Mutating a nanobody against an acyl carrier protein

The target is an acyl carrier protein from Streptosporangiaceae: MTELEELIGDVISAVGGLSPPVDAVFFESGVTSVMLPALHEKIRRRTGRDFPLTAFFAHPTIRSLAAYLDGPLAAPEPLNDRPQGLAAARRNLRAQLMQRKG

The starting nanobody, numbered sequentially along its chain, is: QVQLQESGGGLVQAGGSLRLSCAASGRIDSPNFMAWFRQTPGKEREFVAAILFDLNRTLYADSVKGRLTISRGNAKNTVSLQMNVLKPDDTAVYYCAADVKVGGRSYLYWGQGTQVTVSS

Modelled complex:
Amino acid sequence: MTELEELIGDVISAVGGLSPPVDAVFFESGVTSVMLPALHEKIRRRTGRDFPLTAFFAHPTIRSLAAYLDGPLAAPEPLNDRPQGLAAARRNLRAQLMQRKG
Amino acid sequence: QVQLQESGGGLVQAGGSLRLSCAASGRIDSPNFMAWFRQTPGKEREFVAAILFDLNRTLYADSVKGRLTISRGNAKNTVSLQMNVLKPDDTAVYYCAADVKVGGRSYLYWGQGTQVTVSS
Repeated sequence: MTELEELIGDVISAVGGLSPPVDAVFFESGVTSVMLPALHEKIRRRTGRDFPLTAFFAHPTIRSLAAYLDGPLAAPEPLNDRPQGLAAARRNLRAQLMQRKG
Repeated sequence: QVQLQESGGGLVQAGGSLRLSCAASGRIDSPNFMAWFRQTPGKEREFVAAILFDLNRTLYADSVKGRLTISRGNAKNTVSLQMNVLKPDDTAVYYCAADVKVGGRSYLYWGQGTQVTVSS
């Protein structure tokens, strides 16, 4: 088990009291969508890696998510690479939620 | 028991549109989420879109952004996938999935799939 696999497993255990095998699909192992914001935030904090919430669906096992986060090209482009592009309101709300914890 | 039934698949020319529907039936409260996945022969099942009911959020794979829209259907426990500007690369079997509480536990259920074929 890699460091990232262990970290993801530890976060899942902390949030939901679950210990899925590394190859088990999250959503077949008791992880559900309401857990995803907490999993997302804790994994981002502990790894320093930013990744989209869709990653839980696109890489739906501990092993596949860890491989995605550890890959040389897996990191997304820098957050909001368009300068103020789509919505000042969206940018403003997201930044404030991250800083204030909502 | 829980059953998922997809409908709306078919053959369409590139640039065209289709609307898929999926209904969940059985002894079920509201799902935690419903989602669409797709699969071509020889490849792993690929995430397309999800609607997360408890979080009131929709999520989309990058490959379908701006072209496909997941939404709640008119009937209870139903979702739709509006598919616009279809490309041959969108050809796949589309599966509906629902994450549903049964007996205090969440389970992921899958439909039988509906074929979408996009011709040039």

The site includes the target's helical residues Phe27, Glu28, Ser33, Pro37, Leu53, Thr54 and Phe57, with Thr32 in a loop. The nanobody meets it with all three CDR loops and framework Phe47. Structures and outcomes alike are computed, reflecting how a structure prediction model rates the interface, and none is measured. Every mutation is in the nanobody, and each variant is compared with the parent sequence, the best so far.

1. What does Asn32Phe + Phe33Val + Leu52Met do? In CDR1, Asn32 makes a backbone hydrogen bond with target Ser33 and Phe33 rests against target Phe27, Ser33 and Phe57, while CDR2's Leu52 meets the last two. Predicted affinity decreases sharply, and no reliable pose emerges. Valine may be too small to replace the ring, though any of the mutations could be responsible.

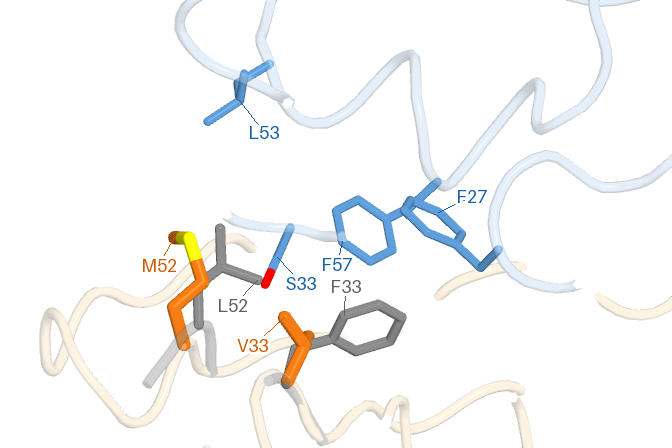
Phe33Val + Leu52Met overlaid near target Phe27, Ser33 and Phe57, with old side chains gray, new ones orange and target residues blue. Dashes in these pictures mark polar contacts in a single prediction; the text goes by what most predictions agree on, which may be fewer bonds.

2. How about Asn32Asp + Phe33Tyr + Leu108Phe, which alters the same CDR1 pair and a CDR3 leucine touching target Phe27 and Glu28? It is predicted to be very harmful. Both new rings keep their predecessors' partners, and Asp32 hydrogen-bonds with target Ser33, so the contacts do not explain the loss.

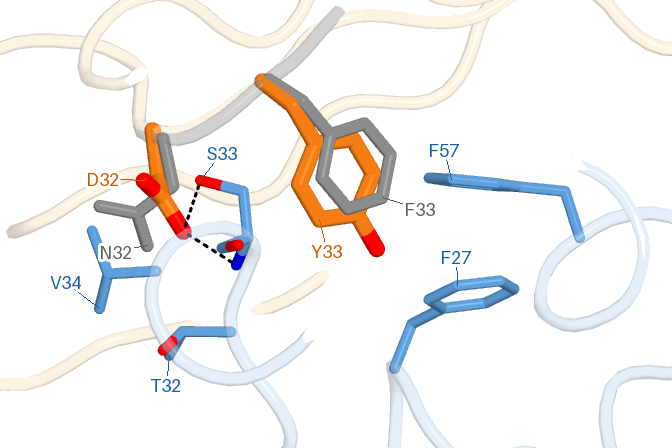
Phe33Tyr + Asn32Asp beside target Phe27, Thr32, Ser33 and Phe57.

3. In CDR2, Arg57 grazes target Leu53, and Leu59 lies against target Leu53, Thr54 and Phe57. What follows from Arg57Glu + Leu59Tyr? The pair is predicted to impair binding severely. The model cannot place the nanobody with confidence; tyrosine may be too bulky here, or the charge reversal may matter.

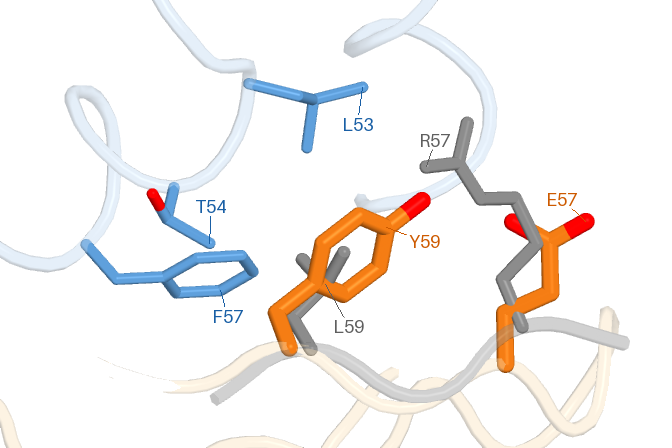
Leu59Tyr + Arg57Glu near target Leu53, Thr54 and Phe57.

4. How does CDR3 take Asp99Asn + Tyr107Phe + Leu108His? Asp99 only brushes target Phe27 and Thr32, Tyr107 has no lasting partner, and Leu108 touches target Phe27 and Glu28. Predicted affinity increases, and this becomes the parent sequence. Asn99 hydrogen-bonds to target Thr32, His108 keeps leucine's partners, and Phe107 stays clear. The new bond and the removal of a negative charge are plausible contributors.

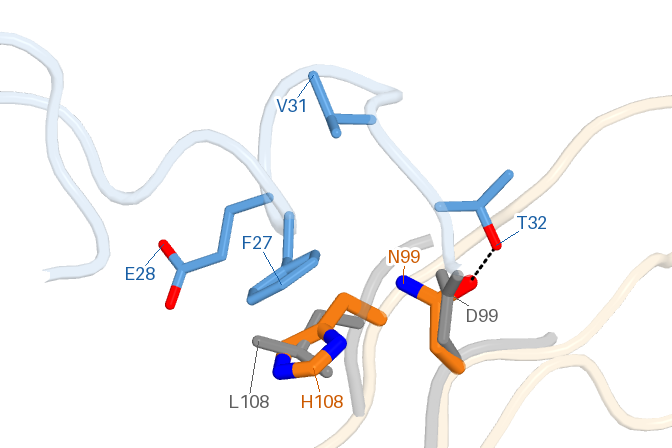
Leu108His + Asp99Asn overlaid beside target Phe27, Glu28, Val31 and Thr32.

5. What happens with Leu59Asn + His108Met, given that Leu59 covers target Leu53, Thr54 and Phe57 and His108 meets target Phe27 and Glu28? Predicted affinity falls steeply. Asn59 retains only Thr54 and Met108 only Glu28, and the nanobody's Trp110 loses a hydrogen bond to Glu28. Giving up hydrophobic contact at both positions probably accounts for it.

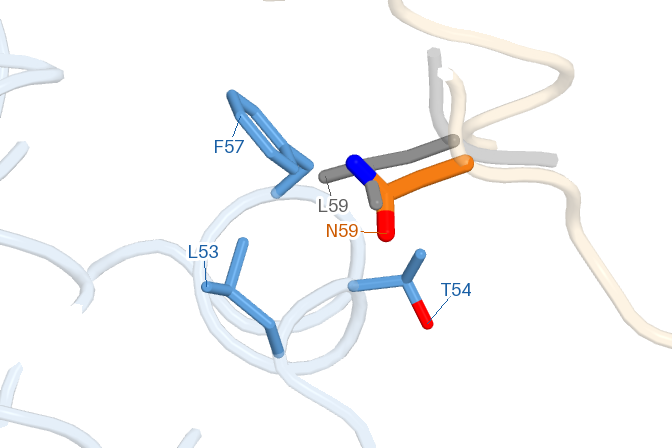
Leu59Asn beside target Leu53, Thr54 and Phe57.

6. Ala50 and Leu55 of CDR2 touch target Phe57 and Pro37 respectively, and CDR3's Ser106 skims target Thr32. Where does Ala50Ser + Leu55Ile + Ser106Tyr lead? It is predicted to be strongly harmful. Ser50 keeps Phe57, Ile55 adds target Val34 and Tyr106 leans on Thr32, but the pose moves. These contacts offer no clear cause, and gaining some evidently guarantees nothing.

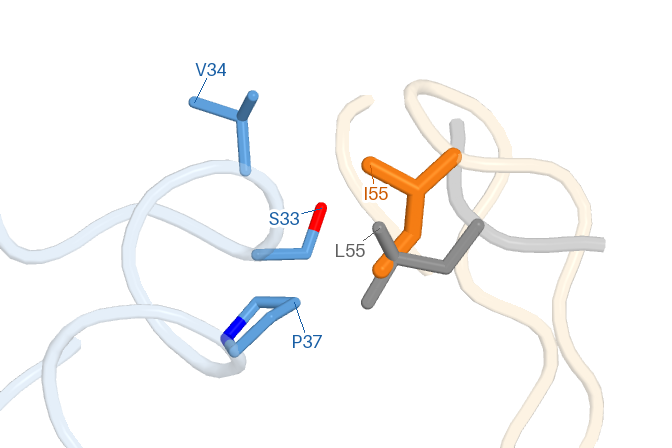
Leu55Ile beside target Ser33, Val34 and Pro37.

7. And Phe107Tyr + His108Asp, where Phe107 has no regular partner and His108 sits against target Phe27 and Glu28? The model predicts greatly impaired binding. Asp108 leaves Phe27 and brings its negative charge close to Glu28, so repulsion is a likely cause. The nanobody shifts, losing Trp110's bond to Glu28 and Phe33's contact with target Ser33.

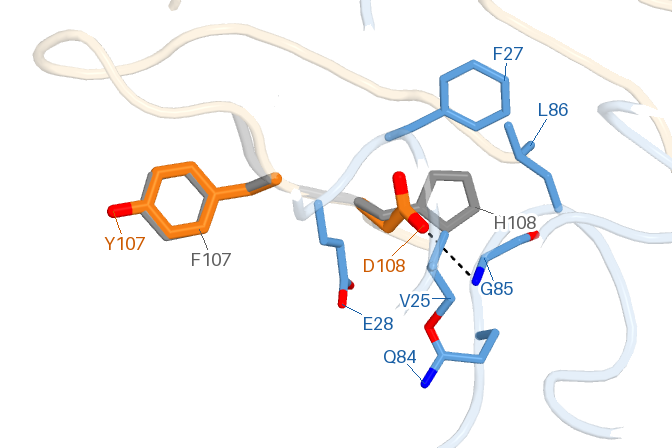
His108Asp + Phe107Tyr overlaid near target Phe27, Glu28 and Gly85.

8. Asn32 now hydrogen-bonds with target Thr32 as well as Ser33, and Leu59 still covers target Leu53, Thr54 and Phe57. What comes of Asn32Thr + Leu59Tyr? Predicted affinity drops heavily, with no dependable pose. Both variants with Tyr59 have ended this way, which suggests crowding, although neither tests it alone.

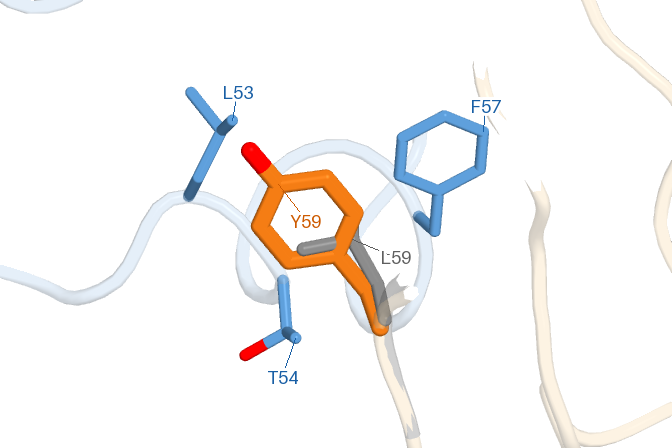
Leu59Tyr overlaid near target Leu53, Thr54 and Phe57.

9. What is the effect of Phe33His + Asn99Gln, when Phe33 contacts target Phe27, Ser33 and Phe57 and Asn99 bonds to target Thr32? It is predicted to improve binding, and both mutations enter the parent sequence. His33 keeps the aromatic partners and hydrogen-bonds to Ser33. Gln99, one carbon longer, touches Phe27 and Thr32 and bonds to the backbone of target Phe27 and Val31. That extra reach probably helps, though histidine may contribute.

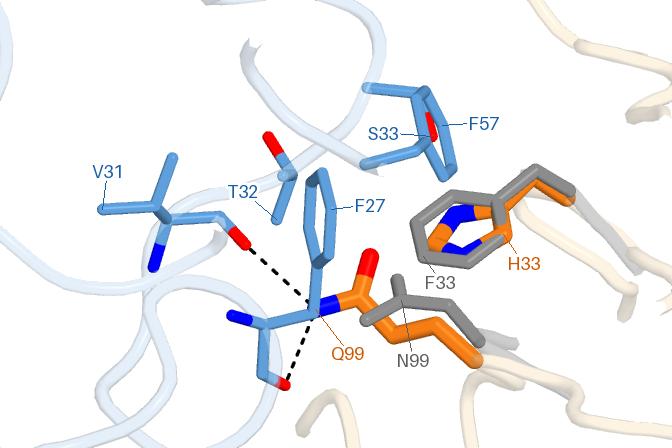
Phe33His + Asn99Gln among target Phe27, Val31, Thr32, Ser33 and Phe57.

10. CDR1's Asp29 has no stable target contact, while His108 meets target Phe27 and Glu28. How does Asp29Gly + His108Phe fare? It is predicted to be harmful. Phe108 keeps the same partners, yet the pose changes and His33 loses its bond to target Serine 33. Glycine may loosen the loop, or a wholly nonpolar ring may suit Glu28 less well.

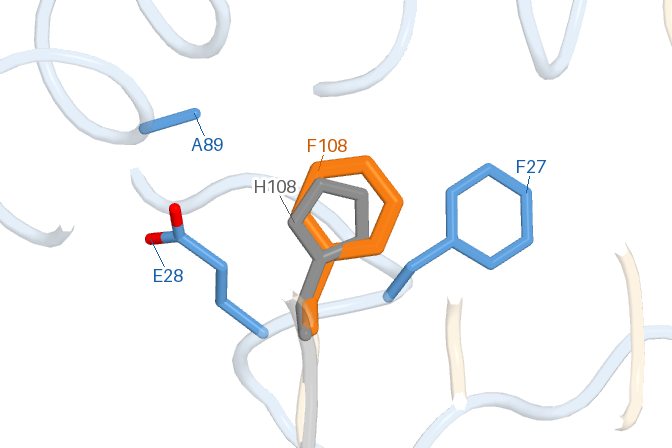
His108Phe overlaid beside target Phe27, Glu28 and Ala89.

11. What about Leu52Phe + Ser106Met + His108Asp, replacing a leucine against target Phe57, a serine skimming target Thr32 and the histidine beside target Phe27 and Glu28? Predicted affinity decreases greatly, and the placement becomes uncertain. Aspartate could again be repelled by Glu28, and the larger side chains may not fit.

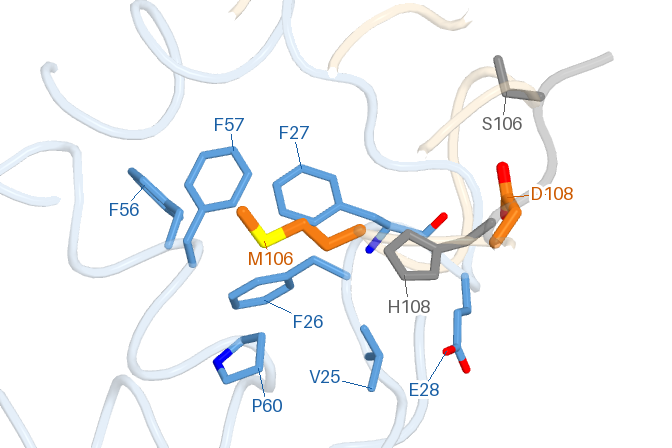
Ser106Met + His108Asp overlaid near target Phe27, Glu28 and Phe57.

12. His33 touches target Phe27 and Phe57 and bonds to Ser33; CDR2's Asp54 touches target Ser33 and Val34, bonding to the latter's backbone; Ser106 skims target Thr32. What does His33Ser + Asp54Gln + Ser106Leu bring? It is predicted to impair binding badly. The new serine holds no lasting contact, Gln54 touches Val34 without the bond, and Leu106 meets target Gly30. Losing the ring is probably a major cost.

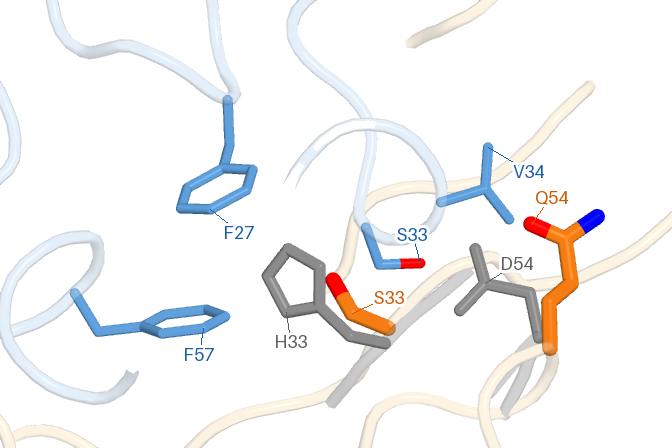
His33Ser + Asp54Gln near target Phe27, Ser33, Val34 and Phe57.

13. With that same histidine and serine as starting points, what does His33Asn + Ser106Asp do? Predicted affinity decreases. Asn33 keeps target Phe57 but loses Phe27 and the bond to Ser33, while Asp106 remains marginal. Asparagine seems too small to span both target rings, and new contacts from the nanobody's Ala35 and Leu52 apparently cannot compensate.

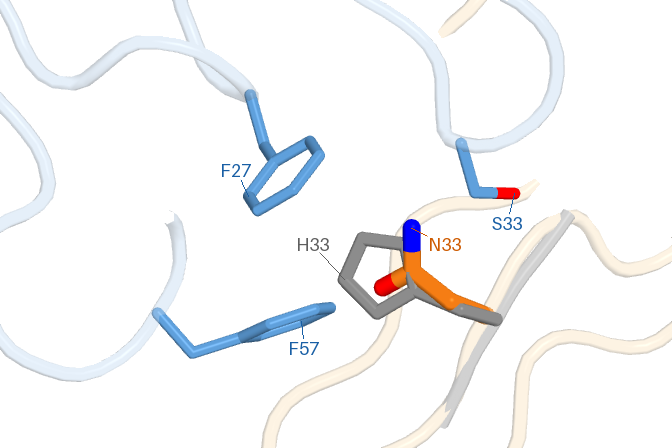
His33Asn near target Phe27, Ser33 and Phe57.

14. How does CDR2 respond to Asp54Val + Leu59Ile, altering the bond to target Val34's backbone and the cover over target Leu53, Thr54 and Phe57? The pair is predicted to be harmless but no better, so the parent sequence stays. Val54 touches Val34 without bonding, Ile59 keeps Thr54 and Phe57, and Gln99 gains a bond to target Ser33's backbone. Asp54's bond looks dispensable, and isoleucine seems similar enough to leucine.

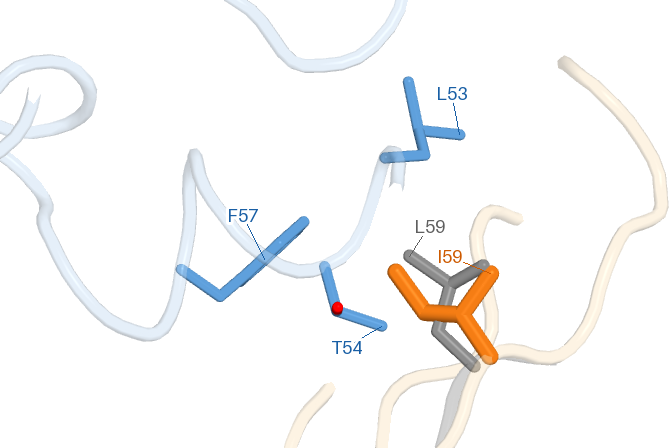
Leu59Ile beside target Leu53, Thr54 and Phe57.

15. His33 bonds to target Ser33 and touches Phe27 and Phe57, while Gln99 bonds to the backbone of target Phe27 and Val31. What results from His33Phe + Gln99Leu? The change is predicted to impair binding. Phe33 keeps both aromatic partners and Leu99 touches target Phe27 and Thr32, but neither side chain can hydrogen-bond. The lost polar contacts are the likely cost.

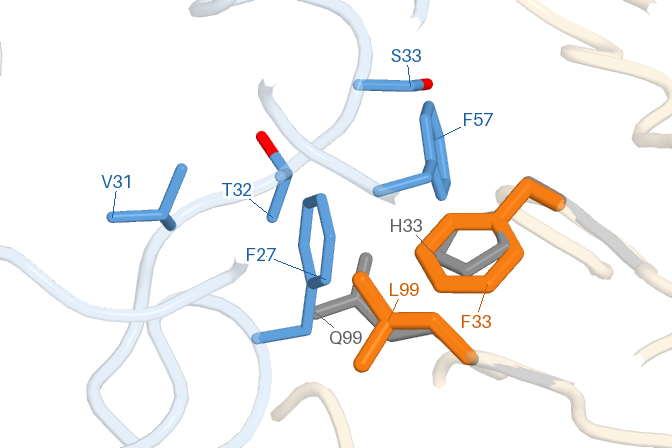
Gln99Leu + His33Phe overlaid among target Phe27, Val31, Thr32, Ser33 and Phe57.

16. What of His33Phe + His108Tyr, exchanging the histidine at target Phe27, Ser33 and Phe57 and the one at target Phe27 and Glu28? It is predicted to be helpful and becomes the parent sequence. Phe33 contacts all of its predecessor's partners, and Tyr108 extends to target Val25, plausibly burying more surface. Since His33Phe also occurs in the previous variant, that loss more likely came from Gln99Leu.

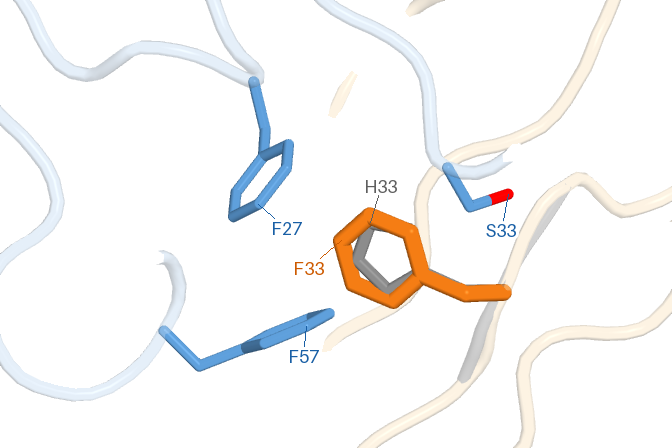
His33Phe overlaid beside target Phe27, Ser33 and Phe57.

17. Gln99 bonds to the backbone of target Phe27 and Val31, and Tyr108 covers target Val25, Phe27 and Glu28. How does Gln99Asn + Tyr108Glu compare? Predicted affinity is far lower. Asn99 keeps just the Phe27 bond, Glu108 touches only the like-charged Glu28, and the pose slides, breaking several CDR1 and CDR2 contacts. Asn99 served in an earlier parent sequence, so the acid is the stronger suspect.

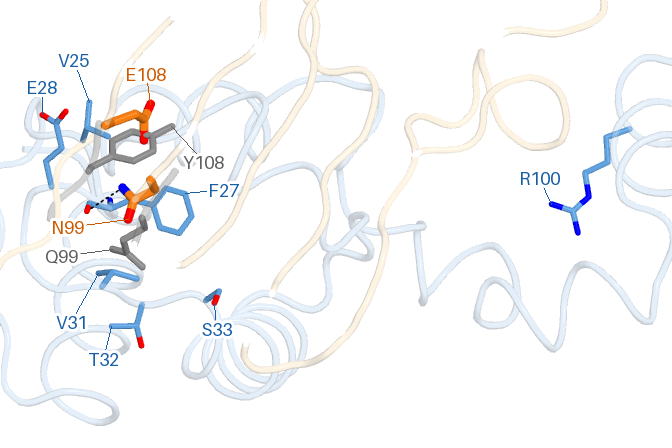
Tyr108Glu + Gln99Asn near target Val25, Phe27, Glu28 and Val31.

18. And Arg57Glu + Tyr108Ser, replacing the arginine that grazes target Leu53 and the ring over target Val25, Phe27 and Glu28? This is predicted to be harmful. Glu57 finds no lasting partner, while Ser108 bonds to Phe27's backbone and the nanobody's Trp110 bonds to Glu28. These bonds probably cannot repay the lost packing, though the charge reversal may also count.

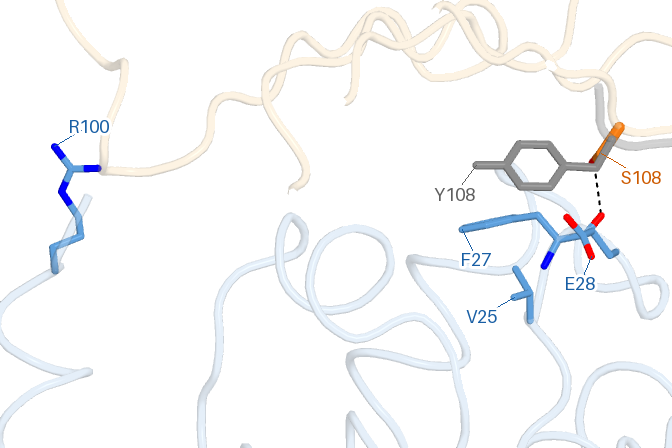
Tyr108Ser near target Val25, Phe27 and Glu28.

19. Phe33 rests against target Phe27, Ser33 and Phe57, and Leu55 against target Val34 and Pro37. What does Phe33Glu + Leu55Ile yield? Predicted affinity decreases sharply, and the model settles on no trustworthy pose. Burying a carboxylate between aromatic rings is probably costly, although Leu55Ile has also appeared in another large loss.

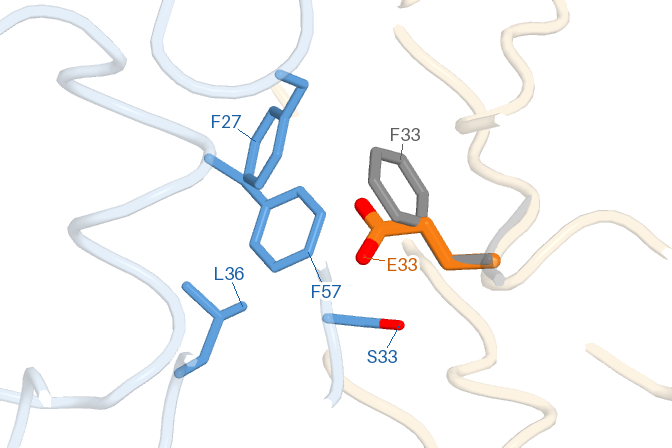
Phe33Glu overlaid near target Phe27, Ser33, Leu36 and Phe57.

The best design is variant 16, which differs from the start by Asp99Gln + Tyr107Phe + Leu108Tyr and has a confidently modelled interface and far better predicted binding: QVQLQESGGGLVQAGGSLRLSCAASGRIDSPNFMAWFRQTPGKEREFVAAILFDLNRTLYADSVKGRLTISRGNAKNTVSLQMNVLKPDDTAVYYCAAQVKVGGRSFYYWGQGTQVTVSS

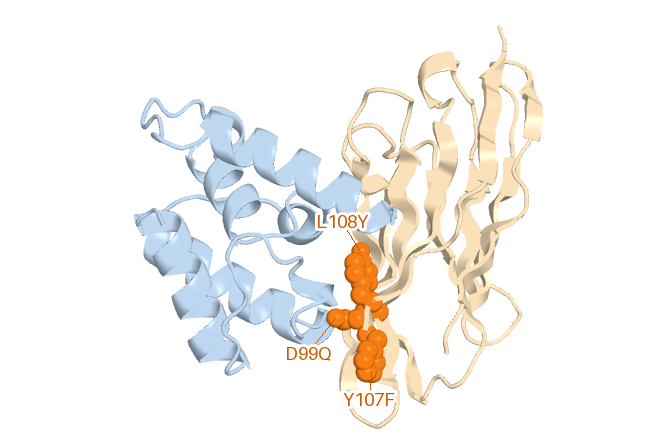
The whole final complex, with the target pale blue, the nanobody pale orange and side chains that differ from the start as orange spheres.

What does this target want from a binder? The predictions favor a ring, phenylalanine or histidine, at nanobody position 33 to span target Phe27 and Phe57. They favor keeping the nanobody's Phe47, Ala50 and Leu52 around Phe57, with leucine or isoleucine at 59. Its Asn32, at target Ser33, and Leu55, at target Val34 and Pro37, are also best retained. In CDR3 they favor a neutral amide at 99, preferably glutamine, to reach the backbone of target Phe27 and Val31, and tyrosine at 108 to cover target Val25, Phe27 and Glu28. Phe107 is carried along without evidence of its own benefit.

Because the mutations all came in groups, these preferences remain inferences. The predictions argue against an acid at 108 beside target Glu28, small or acidic side chains at 33, tyrosine or asparagine at 59, and a purely hydrophobic side chain at 99.